# Side-chain edits to a minibinder against a bacterial calcineurin-like phosphoesterase

The starting design, a 73-residue minibinder, could not be placed reliably on its target, a bacterial calcineurin-like phosphoesterase domain-containing protein. All structures and binding effects described here were computed, and none was measured.

Target sequence: MIFFTADTHFGHANIIRMCGRPYSDIEEMNEAFITLWNSRVSGGDTVYIVGDMFFRCTDPESILQRLKGKKRLLLGNHDGSWTGKVDLSRYFSSVDTLLEISDGKHGLTLCHYPLLTWKHAKRSYMIHGHIHNDTSADYWPLLCRRERVLNAGVDINGYQPVTFDELLANNQQWKKENGGEWE

Starting design: RDDDDFLLLAVDYGVEVRRNGNGFYMVPFFDPDGHPLIFAADADDEEDLKDFEEEVQEVMEYFARRRRRRRRR

Structure prediction before any mutation:
């Protein structure tokens, strides 16, 4: 089975307040995320992590060792520091800045940043992270209207890895609830 | 079509184009508030380049209309 996630920000205390995550501290958040991940993902499954997996985490390997599944990493803007301290080939089957895949039913383009165009955009989907649950930016109405641009961030996906069908449904609901002003 | 032609198109719209090694361009475009928006296209796919051009124009017109609306309020 294939899962998507993004923006876990393991180790990042300030993200809890910034995104309104329902945890009191880093330790509670990290443990909850690991529990939720492993409740969904089995060893034979693949998880695409669409960036910003760790931020200010002192021991990323202690978390990576506990997460089930084959992992493919898309690099986010905060991943530069921890990726230099870890032998990535031990934990990830690939590390990319942009990746094109198929799940057998859909063409998918993965990038940490939301893309407004991508290969075969009219018949494929784009999966991103980066923006969390923020709907206040001037570009939000542009993104909100794009049905094929999907946010994999934990903050709009129940703090867990999700399948494509769940990702699509979660994004449809999030965009319906948070529609932006359009001219 | 070659990479230089794609680059010239993006420059005409006031965006910056970079090659990422696969023939895709990732263009860091910043809205008036400084948030990055990105356009990508396959330099060897004419449909993708056409979609890229149309999308960049739509985005530029969107922000121009929002700036005019804010000034008139």
């Amino acid at each position: 089975m294939i899962f998507f996630t993004a923006d876990t920000h393991f180790g990042h205390a300030n993200i809890i307040r910034m995104c309104g995550r329902p945890y009191s501290d880093i330790e509670e958040m990290n443990e909850a995320f690991i529990t939720l991940w492993n409740s969904r993902v089995s060893g034979g499954d693949t998880v695409y992590i669409v960036g910003d997996m760790f931020f200010r985490c002192t021991d990323p390997e202690s978390i990576l060792q506990r997460l089930k599944g084959k992992k493919r990493l898309l690099l986010g803007n905060h991943d530069g520091s921890w990726t230099g301290k870890v032998d990535l080939s031990r934990y990830f089957s690939s590390v990319d800045t942009l990746l094109e895949i198929s799940d057998g039913k859909h063409g998918l383009t993965l990038c940490h940043y939301p893309l407004l165009t991508w290969k075969h955009a009219k018949r494929s989907y784009m999966i991103h992270g980066h923006i969390h649950n923020d709907t206040s930016a001037d570009y939000w109405p542009l993104l909100c209207r794009r049905e094929r641009v999907l946010n994999a961030g934990v903050d709009i996906n129940g703090y867990q890895p999700v399948t494509f069908d769940e990702l699509l449904a979660n994004n449809q609901q999030w965009k319906k609830e948070n529609g932006g002003e359009w001219e | 079509r070659d990479d230089d032609d794609f680059l010239l198109l993006a420059v005409d719209y006031g965006v910056e184009v970079r090659r990422n090694g696969n023939g895709f361009y990732m263009v860091p475009f910043f809205d008036p508030d400084g948030h990055p928006l990105i356009f990508a296209a396959d330099a060897d796919d004419e449909e993708d380049l056409k979609d890229f051009e149309e999308e960049v124009q739509e985005v530029m017109e969107y922000f121009a209309r929002r700036r005019r609306r804010r000034r008139r309020r």

Each candidate was made from and compared with the parent, the best design up to that point. All edits were in the binder, and residues numbered above 73 belong to the target.

1. F63I+R73Y changed a residue in helix 2 and the binder's last residue, neither with assignable contacts. Predicted affinity decreased. The candidate also lacked a reliable pose, leaving the loss unexplained.

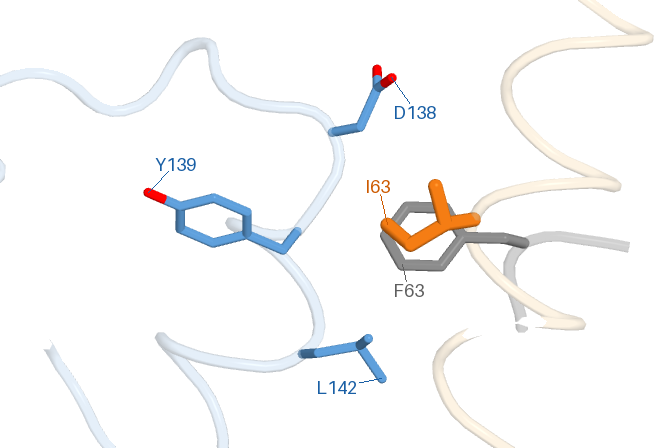
F63I with target Asp138, Tyr139 and Leu142; close-ups show the old side chain in gray, the new in orange and target residues in blue. Only one of the repeated predictions is pictured each time, with dashes for its possible hydrogen bonds; the text counts only contacts that most of the models share.

2. E58D+Y62R shortened an acid and replaced an aromatic ring with a positive charge in helix 2, where target partners were unknown. With these edits, the binder was predicted to underperform the parent. No dependable pose emerged to suggest why.

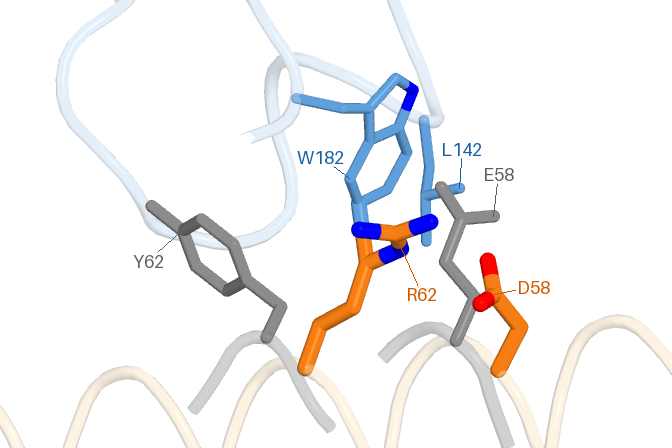
E58D+Y62R with target Leu142 and Trp182, the old binder laid onto the new pose.

3. D48V+D51S+Y62F removed two acids and a hydroxyl from helix 2, again with no established contacts. Modelled association deteriorated. Placement remained uncertain, and the three effects could not be separated.

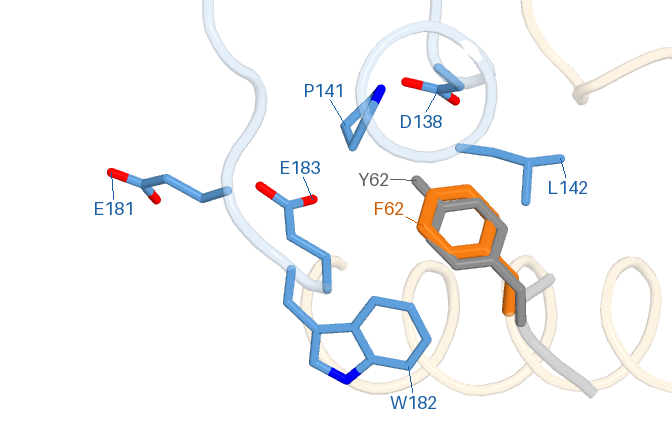
Y62F with target Asp138, Pro141, Leu142, Glu181, Trp182 and Glu183.

4. I38M+F39T altered two hydrophobic residues with undefined partners, where a loop enters strand 3. Following these edits, predicted binding was reduced. The binder still had no settled position from which to infer a cause.

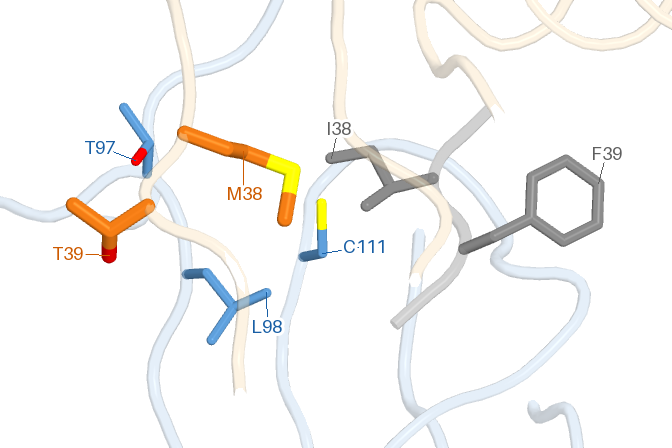
I38M+F39T with target Thr97, Leu98 and Cys111, the old binder laid onto the new pose.

5. D51F+F52M changed neighbouring helix 2 residues, neither with a known partner. The computed verdict was a gain, and this candidate became the parent. It adopted a defined pose, with Phe51 against target Thr117, Ala121 and Lys122, and Met52 against Thr117. A ring probably suited the nonpolar parts of this patch better than a short acid, although neither edit was tested alone.

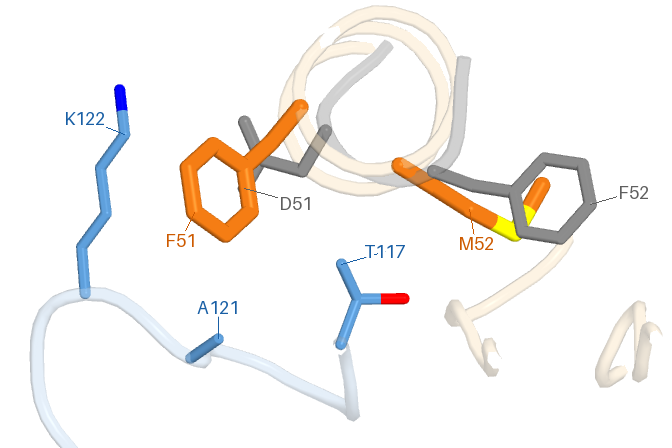
D51F+F52M with target Thr117, Ala121 and Lys122.

6. D31S+D33E edited a binder loop in which Asp31 grazed target Tyr139 and Asp33 lay near the like charge of target Asp138. Predicted affinity increased greatly, and both edits were carried forward. Ser31 hydrogen-bonded to Asp138, while Glu33 packed against it and formed hydrogen bonds involving each partner's backbone. Removing one acid and adding these bonds plausibly outweighed the remaining repulsion. The gain came despite the loss of salt bridges from binder Arg66 and Arg70 to Asp138, and of packing between binder Met26 and target Leu98.

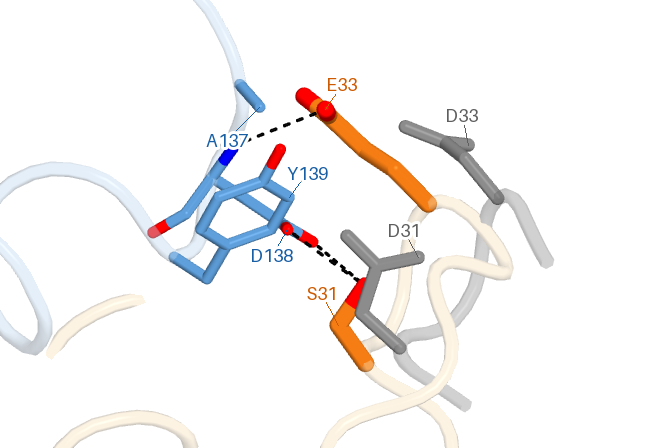
D31S+D33E with target Ala137, Asp138 and Tyr139.

7. N20R+F39V+Y62F changed Asn20 in strand 1, which had no lasting contact; Phe39, which rested on target Leu116; and Tyr62, which met target Pro141 and Leu142 and hydrogen-bonded to the Asp138 backbone. This binder was predicted to fall far short of the parent. Arg20 found no partner. Val39 and Phe62 kept the packing partners, but the hydrogen bond disappeared, as did packing of binder Asp48 on target His120 and binder Arg66 on Asp138. The smaller side chain at 39 and the missing hydroxyl may both have contributed.

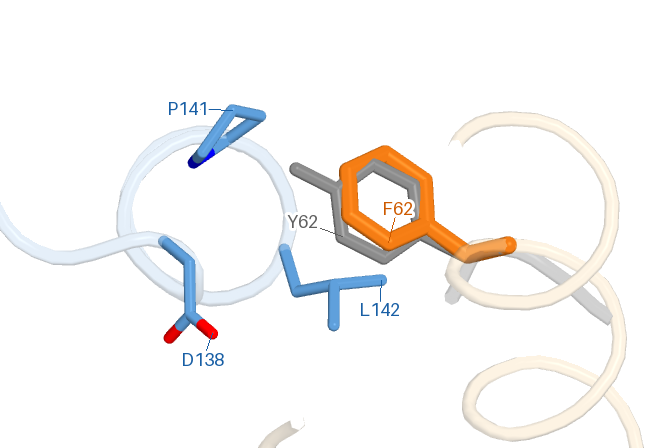
Y62F with target Asp138, Pro141 and Leu142.

8. H35I+F63N replaced loop residue His35, which touched target Ala137 and Tyr139, and Phe63, which covered target Asp138, Tyr139 and Leu142. Modelled association deteriorated sharply. Ile35 retained only Tyr139, and Asn63 made no persistent contact. Binder Glu33 and Leu37 gained packing, while Asp42 and Asp48 lost some. A small polar amide was probably a poor substitute for the ring, though either edit could have been responsible.

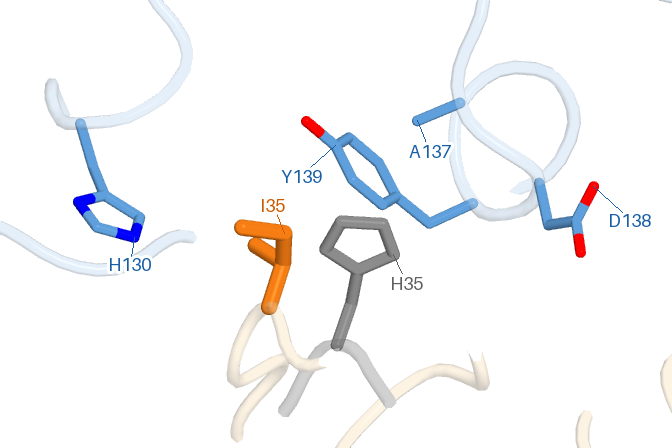
H35I with target His130, Ala137, Asp138 and Tyr139.

9. F24I+L37V+A40G trimmed Phe24 in strand 2, which touched target Glu100; loop residue Leu37, which touched target Leu116 and Tyr139; and Ala40 in strand 3, whose backbone paired with target Thr117 and Trp118. Predicted binding was enhanced, giving a new parent. Ile24 left the interface, Val37 kept Leu116, and Gly40 preserved the backbone bonds. Binder Tyr25 now lay against target Leu98 and Leu115 and hydrogen-bonded to Glu100, suggesting that the reduced bulk collectively let it settle onto the target.

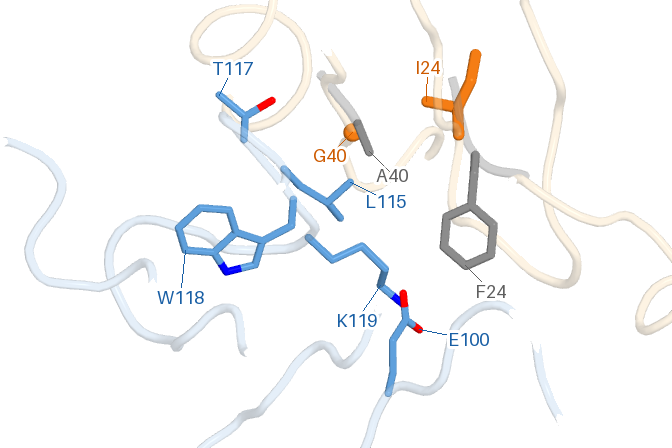
F24I+A40G with target Glu100, Leu115, Thr117, Trp118 and Lys119.

10. F39V+E55V replaced Phe39, then against target Leu116 and Thr117, and Glu55 in helix 2, which touched Thr117 and formed a salt bridge with target Arg146. The computed verdict was a loss. Val39 only brushed its partners, Val55 kept Thr117 without the bridge, and binder Val59 left Leu116. Binder Glu58 took over the pairing with Arg146, so thinner packing around Leu116 was a plausible cause.

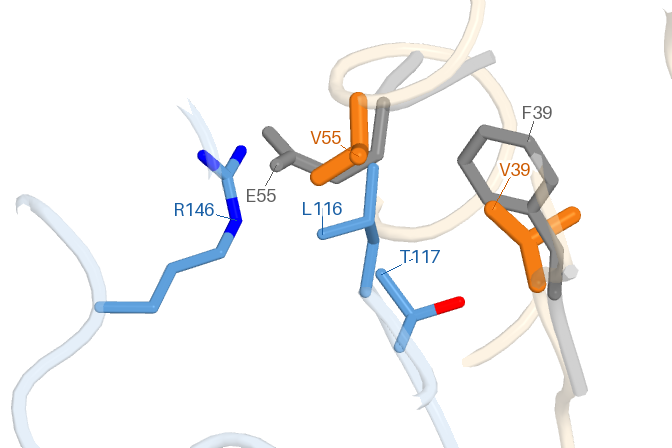
F39V+E55V with target Leu116, Thr117 and Arg146.

11. D48N+F63I changed Asp48, which lay against target His120 and hydrogen-bonded to its backbone, and Phe63, which contacted target Asp138 and Leu142. Predicted affinity decreased greatly. The binder could no longer be placed reliably, so contacts offered no explanation. Candidates 1 and 8 had also lost ground without Phe63, hinting that its ring mattered.

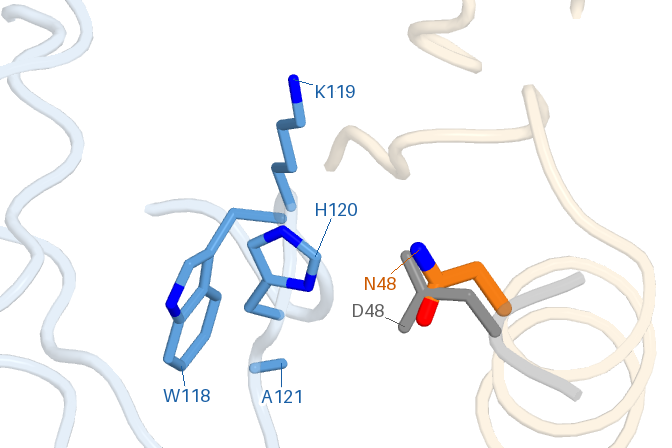
D48N with target Trp118, Lys119, His120 and Ala121.

12. F39M+F51I+E55V altered three residues around target Thr117, which also contacted Leu116, Lys122 and Arg146, respectively. With these edits, the binder was expected to underperform the parent. Met39 made only glancing contact, Ile51 lost Thr117, and Val55 reached Leu116 while binder Glu58 again paired with Arg146. Binder Val59 lost Leu116, and Asp42 lost its hydrogen bond to target His120. The aliphatic replacements probably covered this target loop less well than the rings.

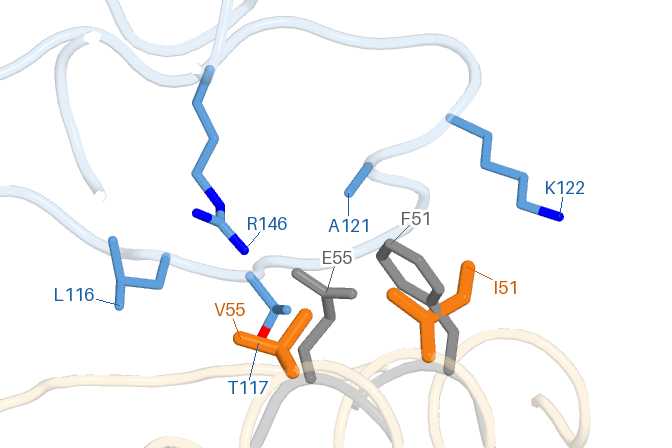
F51I+E55V with target Leu116, Thr117, Ala121, Lys122 and Arg146.

13. G40R+E55I+V59E changed the backbone-paired Gly40, the salt-bridging Glu55, and Val59 in helix 2, which sat against target Leu116 and Leu142. Modelled association deteriorated severely, and no reliable pose remained. Arginine may have crowded the paired backbones, and glutamate may have been costly beside two leucines, but neither idea could be checked against contacts.

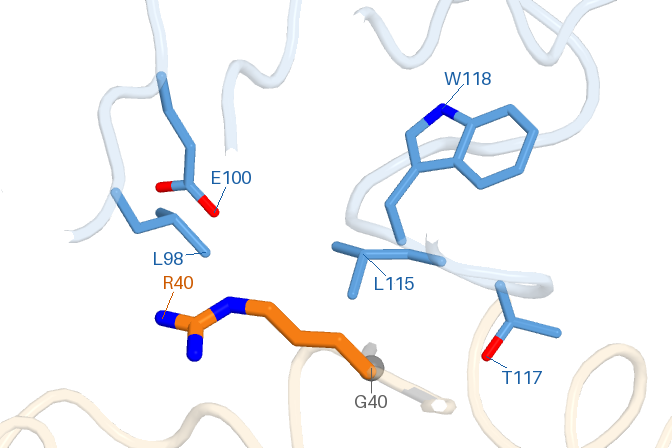
G40R with target Leu98, Glu100, Leu115, Thr117 and Trp118.

14. F39V+Y62F removed the ring lying on target Leu116 and Thr117 and the hydroxyl bonded to the target Asp138 backbone. Predicted binding was greatly reduced. Val39 kept only Leu116, Phe62 kept Pro141 and Leu142 without the hydrogen bond, and binder Tyr25 lost its bond to target Glu100. As in candidate 7, weakening two sites together may have compounded the cost.

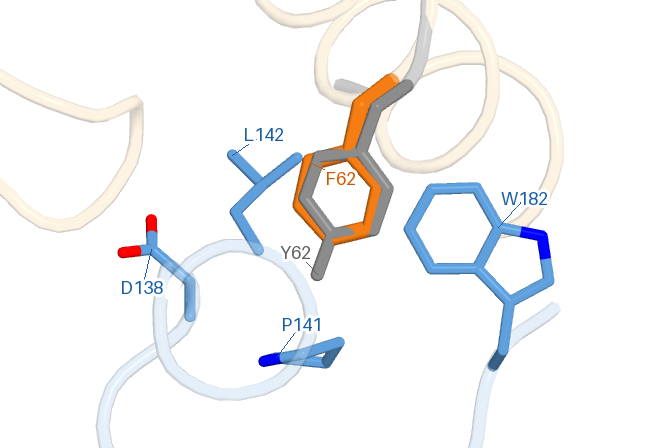
Y62F with target Asp138, Pro141, Leu142 and Trp182.

15. D2Y+Y62F paired the same hydroxyl removal with a change to Asp2, a loop residue without stable target contact. The computed verdict was a loss. Tyr2 stayed unengaged, while Phe62 gave up the hydrogen bond and added target Trp182 to its packing partners. The missing bond may have contributed, but the contacts revealed no role for D2Y.

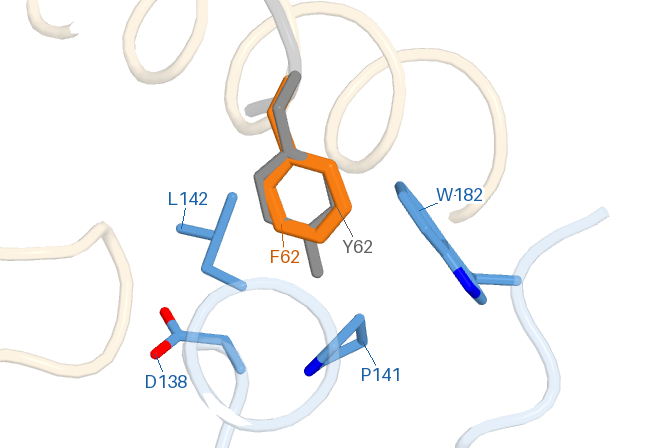
Y62F with target Asp138, Pro141, Leu142 and Trp182.

16. Y62F+R72A again removed the hydroxyl bonded to target Asp138, and shortened Arg72, an unengaged residue late in helix 2. Predicted affinity was roughly maintained, and the parent was retained. Ala72 found no partner, and Phe62 again met target Pro141, Leu142 and Trp182. The hydroxyl thus seemed dispensable in this setting, perhaps offset by the added packing. The contacts did not explain the difference from candidate 15.

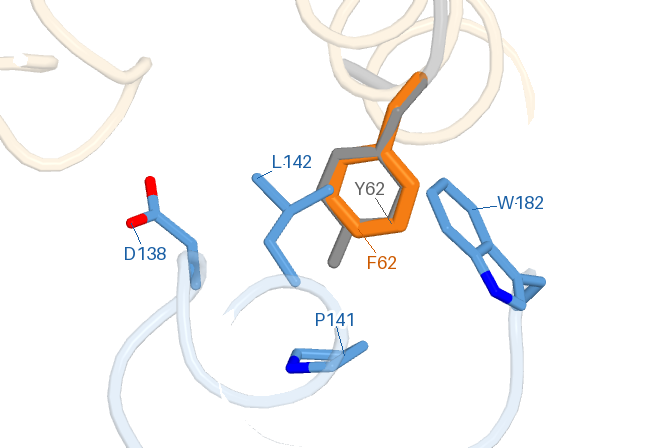
Y62F with target Asp138, Pro141, Leu142 and Trp182.

17. I38V+V59I shortened Ile38, which touched target Tyr113 and Leu115 and paired with the Leu116 backbone, and enlarged Val59, which touched target Leu116 and Leu142. The binder was predicted to trail the parent by a wide margin. Val38 lost Tyr113 but kept its other contacts, and Ile59 retained both leucines. The shorter reach at 38 was a plausible cause, although crowding at 59 could not be excluded.

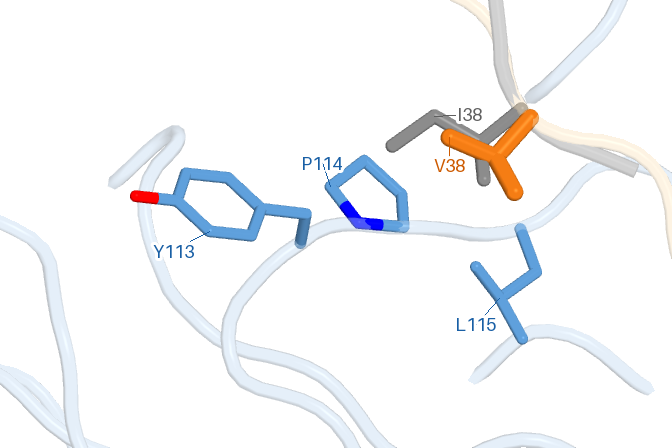
I38V with target Tyr113, Pro114 and Leu115.

The best design was candidate 9, carrying F24I+D31S+D33E+L37V+A40G+D51F+F52M. It had a confidently modelled interface and was predicted to bind far better than the starting design.

Final design: RDDDDFLLLAVDYGVEVRRNGNGIYMVPFFSPEGHPVIFGADADDEEDLKFMEEEVQEVMEYFARRRRRRRRR

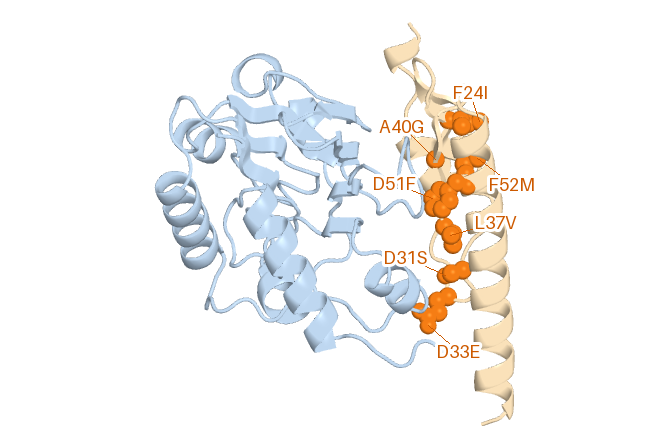
The final complex, with the target in pale blue, the binder in pale orange and side chains that differ from the start as orange spheres.

The predictions favored a binder that pairs its backbone with target Leu116 to Trp118, through positions 38 and 40, and surrounds that pairing with nonpolar packing. The preferred binder residues were isoleucine at 38, aromatic rings at 25, 39 and 51, a small residue at 40 and valine at 59. Around target Asp138 to Leu142, they favored hydrogen-bonding side chains at binder 31 and 33 and rings at 62 and 63, with the hydroxyl at 62 sometimes dispensable. Binder acids completed the interface, with Asp42 and Asp48 bonding to target His120, and Glu55 and Glu58 pairing with target Arg146 and Arg145.

The predictions disfavored combinations that replaced Phe39 or Phe63, changed Ile38, made position 55 nonpolar or put charges at 40 and 59. Because every candidate carried several edits, these preferences for individual positions remain inferences.